# Reading a Mixed-Charge Cleft: A Nanobody Against a ParB N-Terminal Domain

The target is a ParB N-terminal domain-containing protein from Actinomadura, and the binder is a nanobody, a single antibody domain that reaches its target mainly through three loops, CDR1 to CDR3. The site poses a mixed chemical problem. Acidic and basic side chains sit close together, so a charge that suits one neighbor may repel the next. Among them lies a small nonpolar patch, bordered by loops rich in glycine and proline that offer little side chain to grip. A binder here has to match charge, fill the greasy patch and fit closely against the loops.

Every structure and every outcome below was computed, not measured, and whether any of these designs really binds is unknown.

Residues are numbered sequentially along each chain, not by an antibody scheme. Each variant is compared with the reference, meaning the best design so far.

Target sequence: MRKAPIDTSQFIRLFLGRHVRAQLSPDLLGDPERGVEERFSTSRDVLGDLLTVWYATASGHQTEWNHPEAVTHTVRQASDVLKRWDRERRDTLDRLVRCFRAQDEPVQLVLPALALDDGRALILDGTHRAVAAYHAGVPVTALVYALRAPLSARMLPDLTHHLPRPGTPGGTL

Starting nanobody, the first reference: DVQLQESGGGLVQAGGSLRLSCAASGSLSDYSVKGWWRQAPGKEREFVARIERDGTTDLADSVKGRFTISIDSAENTLALQMNRLKPEDTAVYYCFAGLFRAYWGQGTQVTVSS

Modelled complex:
Amino acid sequence: MRKAPIDTSQFIRLFLGRHVRAQLSPDLLGDPERGVEERFSTSRDVLGDLLTVWYATASGHQTEWNHPEAVTHTVRQASDVLKRWDRERRDTLDRLVRCFRAQDEPVQLVLPALALDDGRALILDGTHRAVAAYHAGVPVTALVYALRAPLSARMLPDLTHHLPRPGTPGGTL
Amino acid sequence: DVQLQESGGGLVQAGGSLRLSCAASGSLSDYSVKGWWRQAPGKEREFVARIERDGTTDLADSVKGRFTISIDSAENTLALQMNRLKPEDTAVYYCFAGLFRAYWGQGTQVTVSS
Repeated sequence: MRKAPIDTSQFIRLFLGRHVRAQLSPDLLGDPERGVEERFSTSRDVLGDLLTVWYATASGHQTEWNHPEAVTHTVRQASDVLKRWDRERRDTLDRLVRCFRAQDEPVQLVLPALALDDGRALILDGTHRAVAAYHAGVPVTALVYALRAPLSARMLPDLTHHLPRPGTPGGTL
Repeated sequence: DVQLQESGGGLVQAGGSLRLSCAASGSLSDYSVKGWWRQAPGKEREFVARIERDGTTDLADSVKGRFTISIDSAENTLALQMNRLKPEDTAVYYCFAGLFRAYWGQGTQVTVSS
């Protein structure tokens, strides 16, 4: 059986701070044996497929998870619309892109995520670095810690935006 | 990338059984989750069953005790054994496999007559 190198308690301790909205109390985590799956990739295409907690309205204005018509973004999609994010987010992304393009070593990303029911991963933290690394087009190593748990809106209300698309078989991001 | 192809669908009387198979162009062991979703006409796509890389399975409450999901490693196929079928099981059944991205088959029709 494949094992994650960290357990759920370590995941919570290492990755969840005050800016991360996920609620991971024991009553929400379900079977304690599910744990955390480690997913490693050096593929830019794989990095681009990761889901983010960044949202915009249909007209392209940055918004939050609680907007009723929030539009989700993968890392690739967030990179594609980089200039439409607010100034603070854009300035952070621009600085990171310049930094990553200047370094000689591959960018190392360590990304806590929720494992979705169809195998996709929703990043809980590190979105600026992920989007900037993708946008910069530089070599990347991505280590994704995907928490396996029964998903619920109480755990993370964003999840209502990330359901599989109804009526679209063979959907890939 | 993996391509998925379902087979084994058809018309069956209520109480009957069907076995769906899903052939994959690449190794299913490479994907963290594999499974089945279904969609009846005019309804949203509904989760049916999944099996994870570590062998953990999960089934929708509506099919627990009646359906079994399995992987045949030698044939590199995902299977769904469906027993005691009911008319409400009528749907197009889609195979999926996921790791970062989800891949779906084209679907196979299952029709359960009363």

The model gave this starting complex no pose that could be trusted, so its contacts cannot be described.

## 1. Arg101→Glu

This edit replaced a positive side chain in CDR3 with a negative one, and the variant ranked worse than the reference. Neither design had a reliable pose, so no contact explains the drop. The edit reversed the charge at this position, but which target residues felt the change cannot be said. Arg101 stayed.

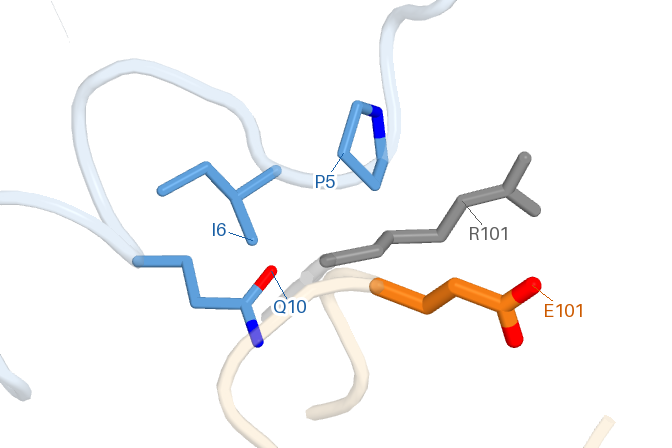
Close-up of Arg101→Glu, with the old binder laid onto the new pose; the old side chain is gray, the new one orange, and target residues Pro5, Ile6 and Gln10 are blue. Each close-up shows one of several predicted models, with close polar atoms joined by dashes; the text counts only contacts that most of the models share.

## 2. Thr56→Tyr

Here a small polar residue in CDR2 became a large aromatic one, and predicted affinity increased. The old Thr56 had no dependable pose to compare. In the variant, Tyr56 lay against the target's Arg34. A likely reason is size: tyrosine offers a broad aromatic face that an arginine side chain can rest on, and threonine does not. The variant became the new reference.

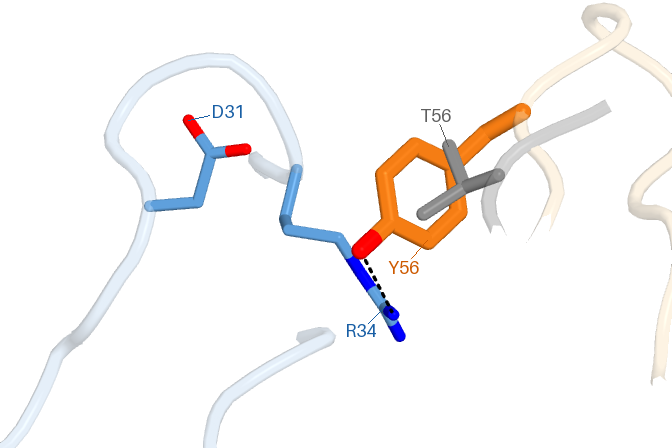
Close-up of Thr56→Tyr, with target residues Asp31 and Arg34.

## 3. Arg101→Glu

The same CDR3 edit, now made beside Tyr56, scored far below the reference. This time the starting point was visible: the binder's Arg101 rested against the target's Asp49. With Glu101, the model no longer settled on a credible pose. The probable reason is charge, since arginine is attracted to an aspartate and glutamate is repelled by it. The reference was unchanged.

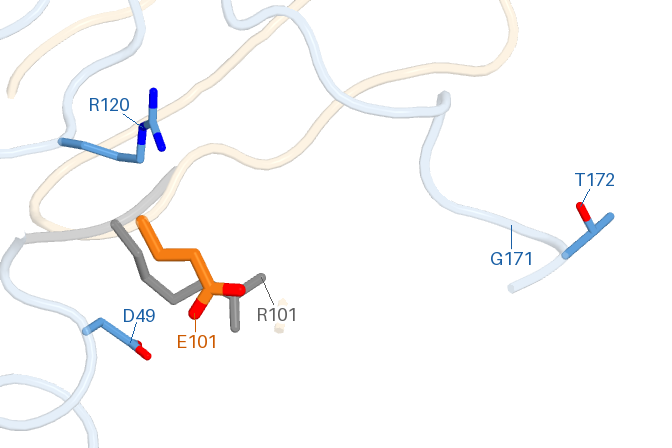
Close-up of Arg101→Glu in the Tyr56 background, with target residues Asp49, Arg120, Gly171 and Thr172.

## 4. Leu99→Lys

This edit put a charged side chain in place of a nonpolar one in CDR3, and the variant ranked level with the reference. Leu99 had touched the target's Arg39, and its backbone had hydrogen-bonded to the same residue. Lys99 kept both contacts, while the binder's Trp104 lost its contact with the target's Gly170. Lysine's long hydrocarbon stem may have stood in for leucine, offsetting the awkwardness of a positive charge near an arginine. With no gain to carry forward, Leu99 was retained.

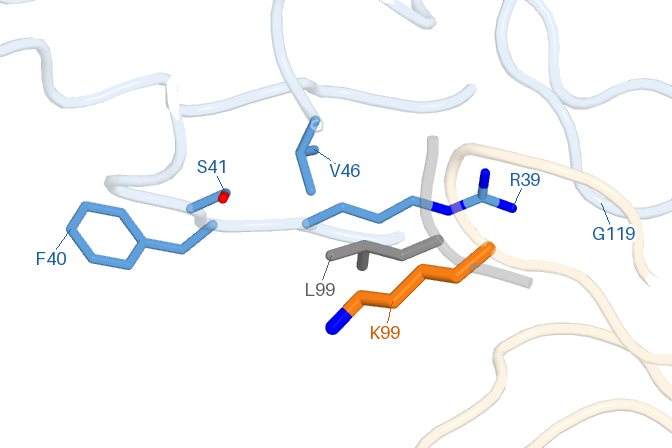
Close-up of Leu99→Lys, with target residues Arg39, Phe40, Ser41, Val46 and Gly119.

## 5. Ala102→Arg

A very small CDR3 residue was exchanged for a long, positive one, and the edit was predicted to diminish binding severely. Ala102 had sat against the target's Asp118. On charge alone, an arginine there might look attractive, yet the variant had no convincing pose. Bulk is the likelier problem: a spot that held a single methyl group may have had no room for so large a side chain. The reference kept Ala102.

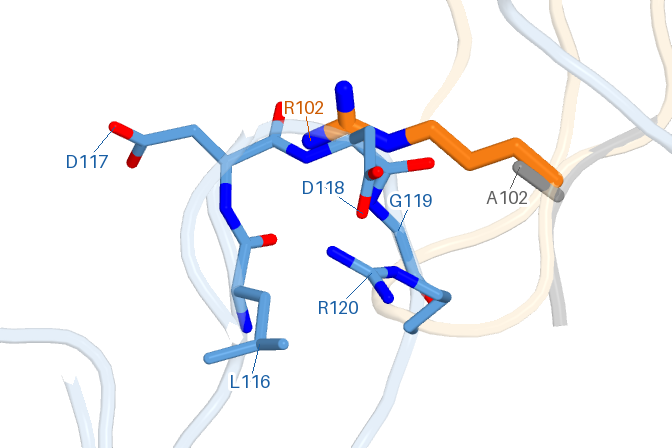
Close-up of Ala102→Arg, with the variant laid onto the earlier design's pose, and target residues Leu116, Asp117, Asp118, Gly119 and Arg120.

## 6. Ser32→Asp

In CDR1, a small neutral residue became a negative one, and predicted affinity decreased sharply. Ser32 had hydrogen-bonded to the target's Glu37 and Arg39 and had rested against Arg39. Asp32 might have been expected to pair with the arginine, but no trustworthy pose emerged. Repulsion from Glu37 is a plausible cause, because serine can hydrogen-bond to a glutamate without bringing a negative charge of its own. Ser32 remained in the reference.

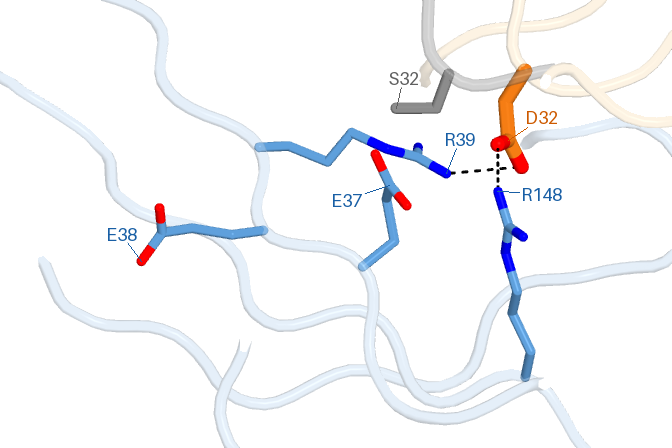
Close-up of Ser32→Asp, with target residues Glu37, Glu38, Arg39 and Arg148.

## 7. Gly98→Ala

This edit added one methyl group to CDR3, and the variant ranked better than the reference. Gly98 had only grazed the target's Gly119; Ala98 made a fuller contact with it. Other contacts shifted as well. The binder's Trp37 now met the target's Asp117, and Tyr56 reached Arg148. Against that, Ser32 lost its hydrogen bond to Arg39, Trp104 lost Gly170, and the binder's Glu52 gave up a salt bridge with Arg34 and ended up near Glu37, a like charge. The added methyl probably filled a small space beside Gly119, though how much each wider shift mattered cannot be separated. Ala98 was carried forward.

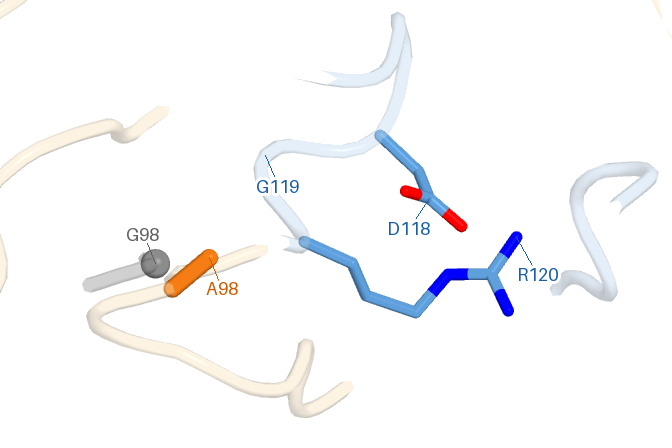
Close-up of Gly98→Ala, with target residues Asp118, Gly119 and Arg120.

## 8. Arg50→Tyr

A positive CDR2 side chain gave way to a neutral aromatic one, and the variant scored far below the reference. Arg50 had formed a salt bridge with the target's Asp117, despite lying near the like-charged Arg34. The model found no dependable pose for Tyr50. Tyrosine has no positive charge to offer an aspartate, so loss of that salt bridge is the simplest explanation. Arg50 stayed in place.

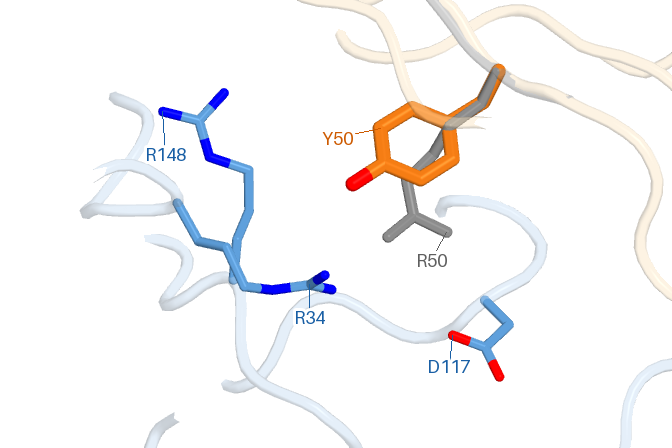
Close-up of Arg50→Tyr, with the variant laid onto the earlier design's pose, and target residues Arg34, Asp117 and Arg148.

## 9. Arg53→Pro

Also in CDR2, this edit swapped a long, positive side chain for a compact, uncharged one. It was predicted to diminish binding by a wide margin, and the pose could no longer be trusted. Arg53 had made only slight contact with the target's Glu37 and Glu38. The edit did remove a positive charge near two acids, but contacts that light do not readily account for so large a loss, and the cause remains open. The reference was left as it was.

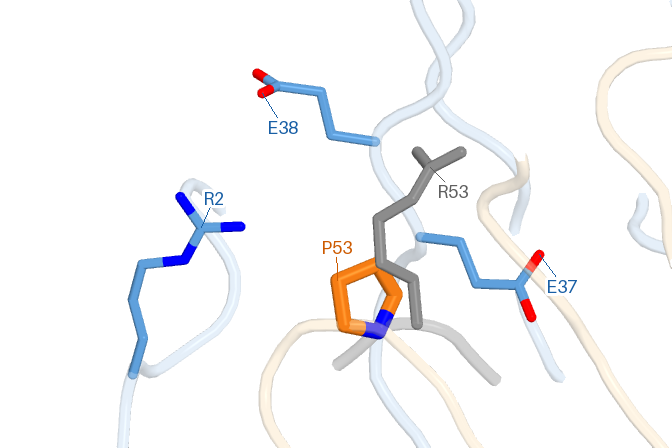
Close-up of Arg53→Pro, with target residues Arg2, Glu37 and Glu38.

## 10. Ala102→Glu

CDR3 position 102 now received a negative side chain instead of a positive one, and the variant again ranked far worse than the reference. Ala102 still lay against the target's Asp118, and Glu102 left the model without a credible pose. Repulsion from Asp118 could have contributed, but arginine, with the opposite charge, had failed here too. What the two edits shared was a side chain much larger than alanine's, so size is the explanation that fits both. Ala102 was kept.

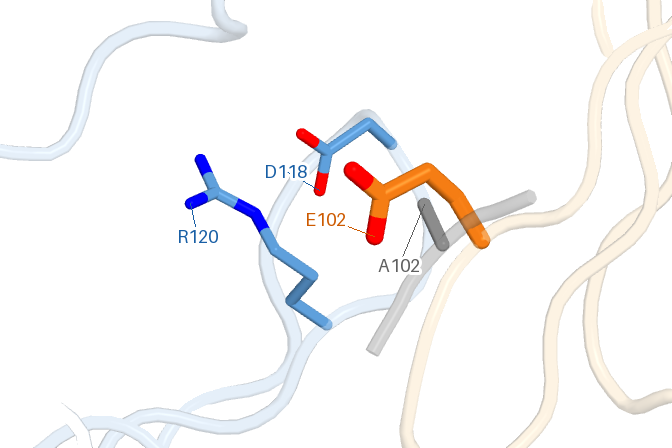
Close-up of Ala102→Glu, with target residues Asp118 and Arg120.

## 11. Ser32→Gly

This edit removed the side chain of Ser32 in CDR1, and predicted affinity decreased greatly. In the current reference, Ser32 touched the target's Arg39 but no longer hydrogen-bonded to it. Gly32 had no side chain with which to make that contact, and the pose became unreliable. Together with the aspartate result, this suggests that the position needed a side chain, but a small and uncharged one. The size of the drop still seems large for one modest contact. Ser32 remained.

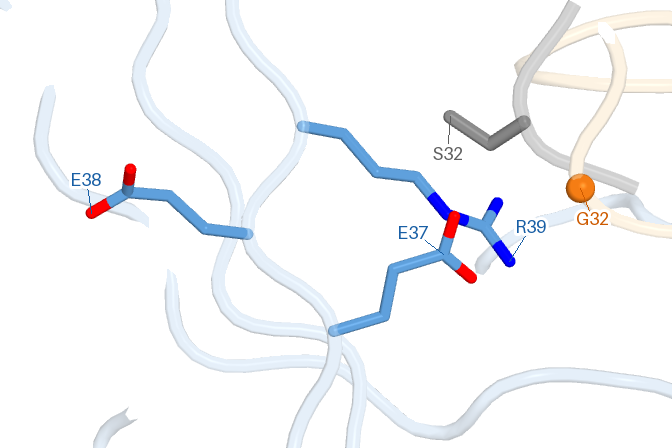
Close-up of Ser32→Gly, with target residues Glu37, Glu38 and Arg39.

## 12. Arg101→Glu

The charge reversal in CDR3 was made once more, now with both Tyr56 and Ala98 present, and the variant scored far below the reference. Arg101 had again rested against the target's Asp49, and again Glu101 had no pose worth interpreting. Repulsion between two negative side chains remains the natural inference, and the added methyl at position 98 had not made the edit any more tolerable. The reference retained Arg101.

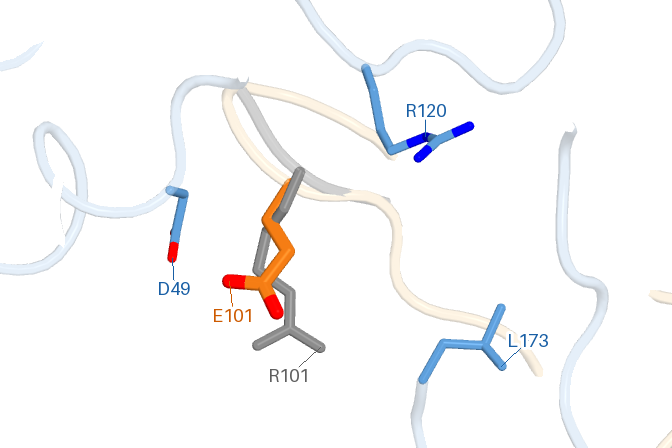
Close-up of Arg101→Glu in the Tyr56 and Ala98 background, with the variant laid onto the earlier design's pose, and target residues Asp49, Arg120 and Leu173.

## 13. Arg101→Phe

At the same CDR3 position, a neutral aromatic side chain replaced the arginine, and the variant ranked far worse. Phe101 could have kept some surface contact, but it carried no charge to complement the target's Asp49, and the model gave no firm pose. Glutamate reversed the charge and phenylalanine merely removed it, and both edits fared badly. The shared loss of a positive charge is therefore the likeliest reason. Arg101 was kept.

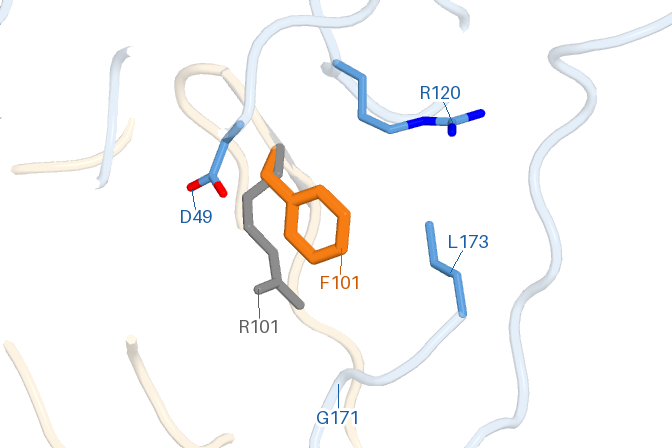
Close-up of Arg101→Phe, with target residues Asp49, Arg120, Gly171 and Leu173.

## 14. Phe100→Tyr

This edit added a single hydroxyl group to an aromatic ring in CDR3, and it was predicted to diminish binding severely. Phe100 had been deeply engaged, touching the target's Arg39, Ser41, Val46, Leu47, Asp49, Leu50, Ala142 and Val144, while its backbone hydrogen-bonded with the backbone of Ala121. Tyr100 yielded no reliable pose. Many of those neighbors are nonpolar, so a polar hydroxyl was probably unwelcome among them. Phe100 stayed.

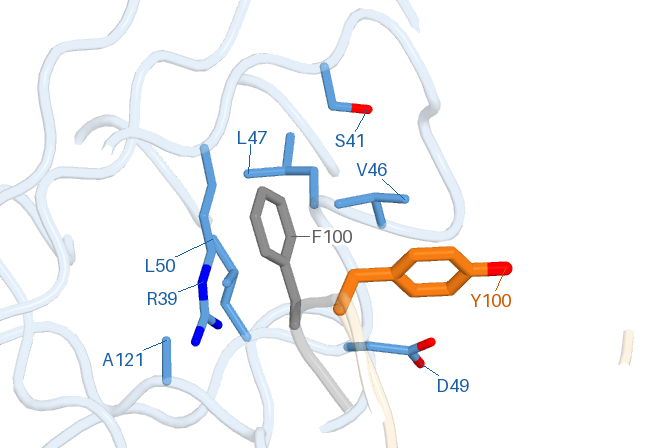
Close-up of Phe100→Tyr, with target residues Arg39, Ser41, Val46, Leu47, Asp49, Leu50 and Ala121.

## 15. Phe100→Gly

Now the whole ring was removed from the same CDR3 position, and predicted affinity decreased by a large amount. Glycine had nothing to place among Val46, Leu47, Leu50, Ala142 and Val144 of the target, and no confident placement of the binder survived. The likely cause is the loss of nonpolar surface. Side by side, the two edits at position 100 suggest that this patch called for a side chain both large and fully nonpolar. The reference was unchanged.

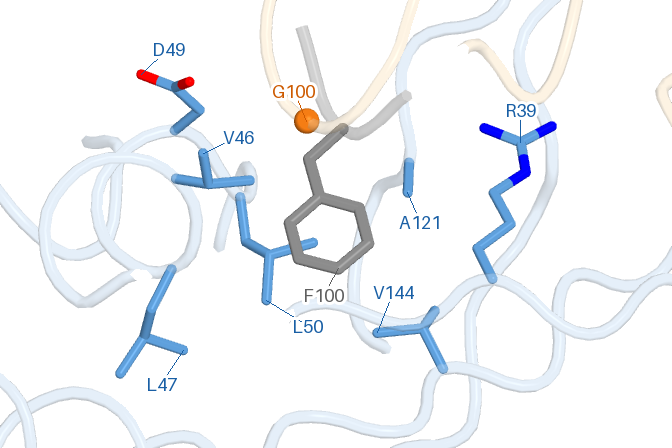
Close-up of Phe100→Gly, with the variant laid onto the earlier design's pose, and target residues Arg39, Val46, Leu47, Asp49, Leu50, Ala121 and Val144.

## 16. Glu52→Tyr

In CDR2, a negative side chain became a neutral aromatic one, and the variant ranked far better than the reference. Glu52 had been caught between opposites, forming a salt bridge with the target's Arg148 while lying close to the like-charged Glu37. Tyr52 gave up the salt bridge but rested against both residues. Relief from the repulsion, with contact retained on both sides, probably outweighed the lost ion pair. Elsewhere, the binder's Arg50 gained a hydrogen bond to the backbone of Asp117, and Arg101 reached Leu173. Tyr52 entered the reference.

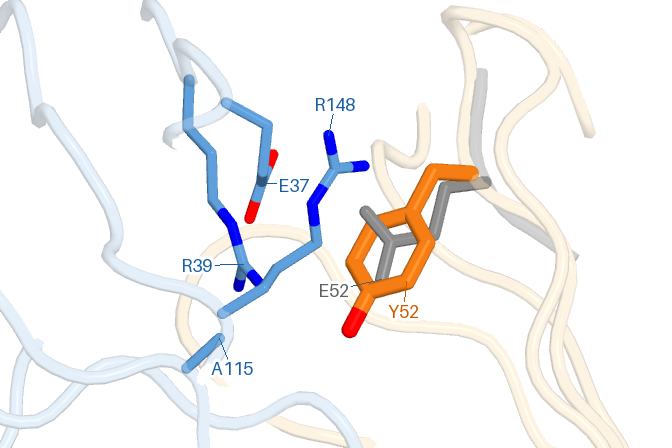
Close-up of Glu52→Tyr, with target residues Glu37, Arg39, Ala115 and Arg148.

## 17. Leu99→Glu

A negative side chain took the place of Leu99 in CDR3, and the variant scored far below the reference. The backbone hydrogen bond to the target's Arg39 survived, but the side chain's contact with that residue did not, and no salt bridge to it appeared in the model. The binder's Arg101 gained salt bridges with Asp45 and Asp49, and Tyr56 gained a hydrogen bond to Asp31. In exchange, Tyr56 lost Arg148, and Phe100 lost Leu47 and Asp49. Lysine had kept its contact with Arg39 and held level, so losing that contact, along with part of Phe100's, may explain the decline. Leu99 was retained.

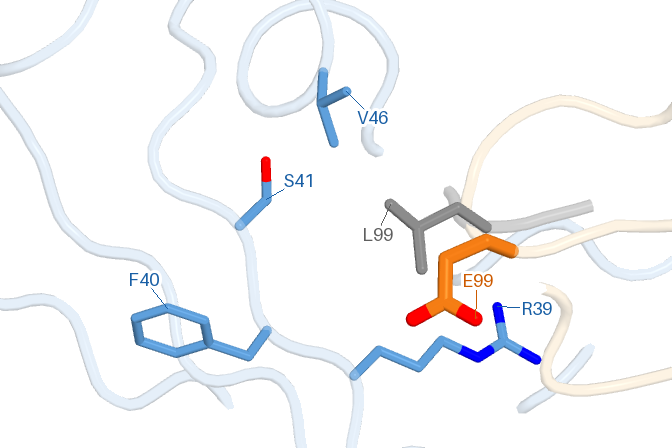
Close-up of Leu99→Glu, with target residues Arg39, Phe40, Ser41 and Val46.

## 18. Tyr52→His

This edit exchanged one aromatic ring in CDR2 for a smaller, more polar one, and predicted affinity was essentially unchanged. Tyr52 had rested against the target's Glu37 and Arg148. His52 kept both contacts and added hydrogen bonds to both residues, while the binder's Arg101 lost its contact with Leu173. The gains and the loss may have roughly balanced. The reference kept Tyr52.

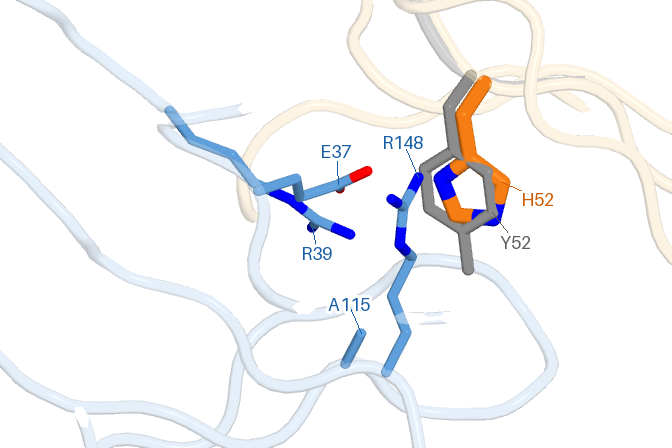
Close-up of Tyr52→His, with target residues Glu37, Arg39, Ala115 and Arg148.

## The best design

The best design carried three edits, Thr56→Tyr + Gly98→Ala + Glu52→Tyr, and ranked far better than the starting nanobody. Unlike the start, it had a confidently predicted interface.

Final nanobody sequence: DVQLQESGGGLVQAGGSLRLSCAASGSLSDYSVKGWWRQAPGKEREFVARIYRDGYTDLADSVKGRFTISIDSAENTLALQMNRLKPEDTAVYYCFAALFRAYWGQGTQVTVSS

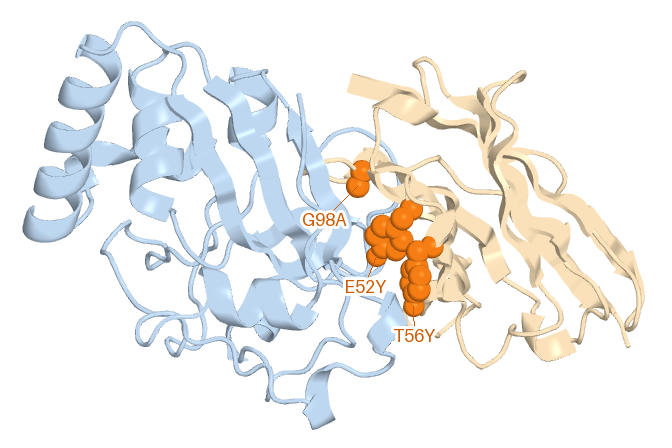
The whole final complex, with the target in pale blue, the binder in pale orange, and the side chains that differ from the start shown as orange spheres.

## What this target wants from a binder

The predictions favor a nonpolar anchor at the center. Phe100 of the binder filled the patch formed by the target's Val46, Leu47, Leu50, Ala142 and Val144, and neither a hydroxyl group nor an empty space was tolerated there. Beside it, Leu99 met Arg39. Lysine served about as well and glutamate did not, which favors a side chain that can keep that contact over one that is simply opposite in charge.

Around this anchor, positive charge is favored where the target is acidic. Arg101 faced Asp49, and both a negative and a neutral aromatic replacement ranked far worse in the backgrounds where the contact could be seen. Arg50 paired with Asp117, and tyrosine was no substitute, though it was the only alternative tried. Arg53 also appears worth keeping, since proline did badly, but its contacts do not show why.

Where acidic and basic target residues crowd together, neutral aromatic side chains are favored. Tyr52 spanned Glu37 and Arg148 far better than glutamate did, and histidine matched it. Tyr56 lay against Glu33, Arg34 and Arg148 in the final model, although only threonine is available for comparison.

Close to the target's loops, small residues are favored. Ala98 improved on glycine beside Gly119, while Ala102, against Asp118, could not be replaced by either a positive or a negative long side chain. Ser32, near Arg39, was best left small, neutral and present.

The things to avoid, on these predictions, are negative charge near Glu37 or Asp49, polar groups in the nonpolar patch, and bulk beside Asp118. Above all, a nearby opposite charge is not enough reason to add a charged residue: its other neighbors, and the space available, have to suit it too.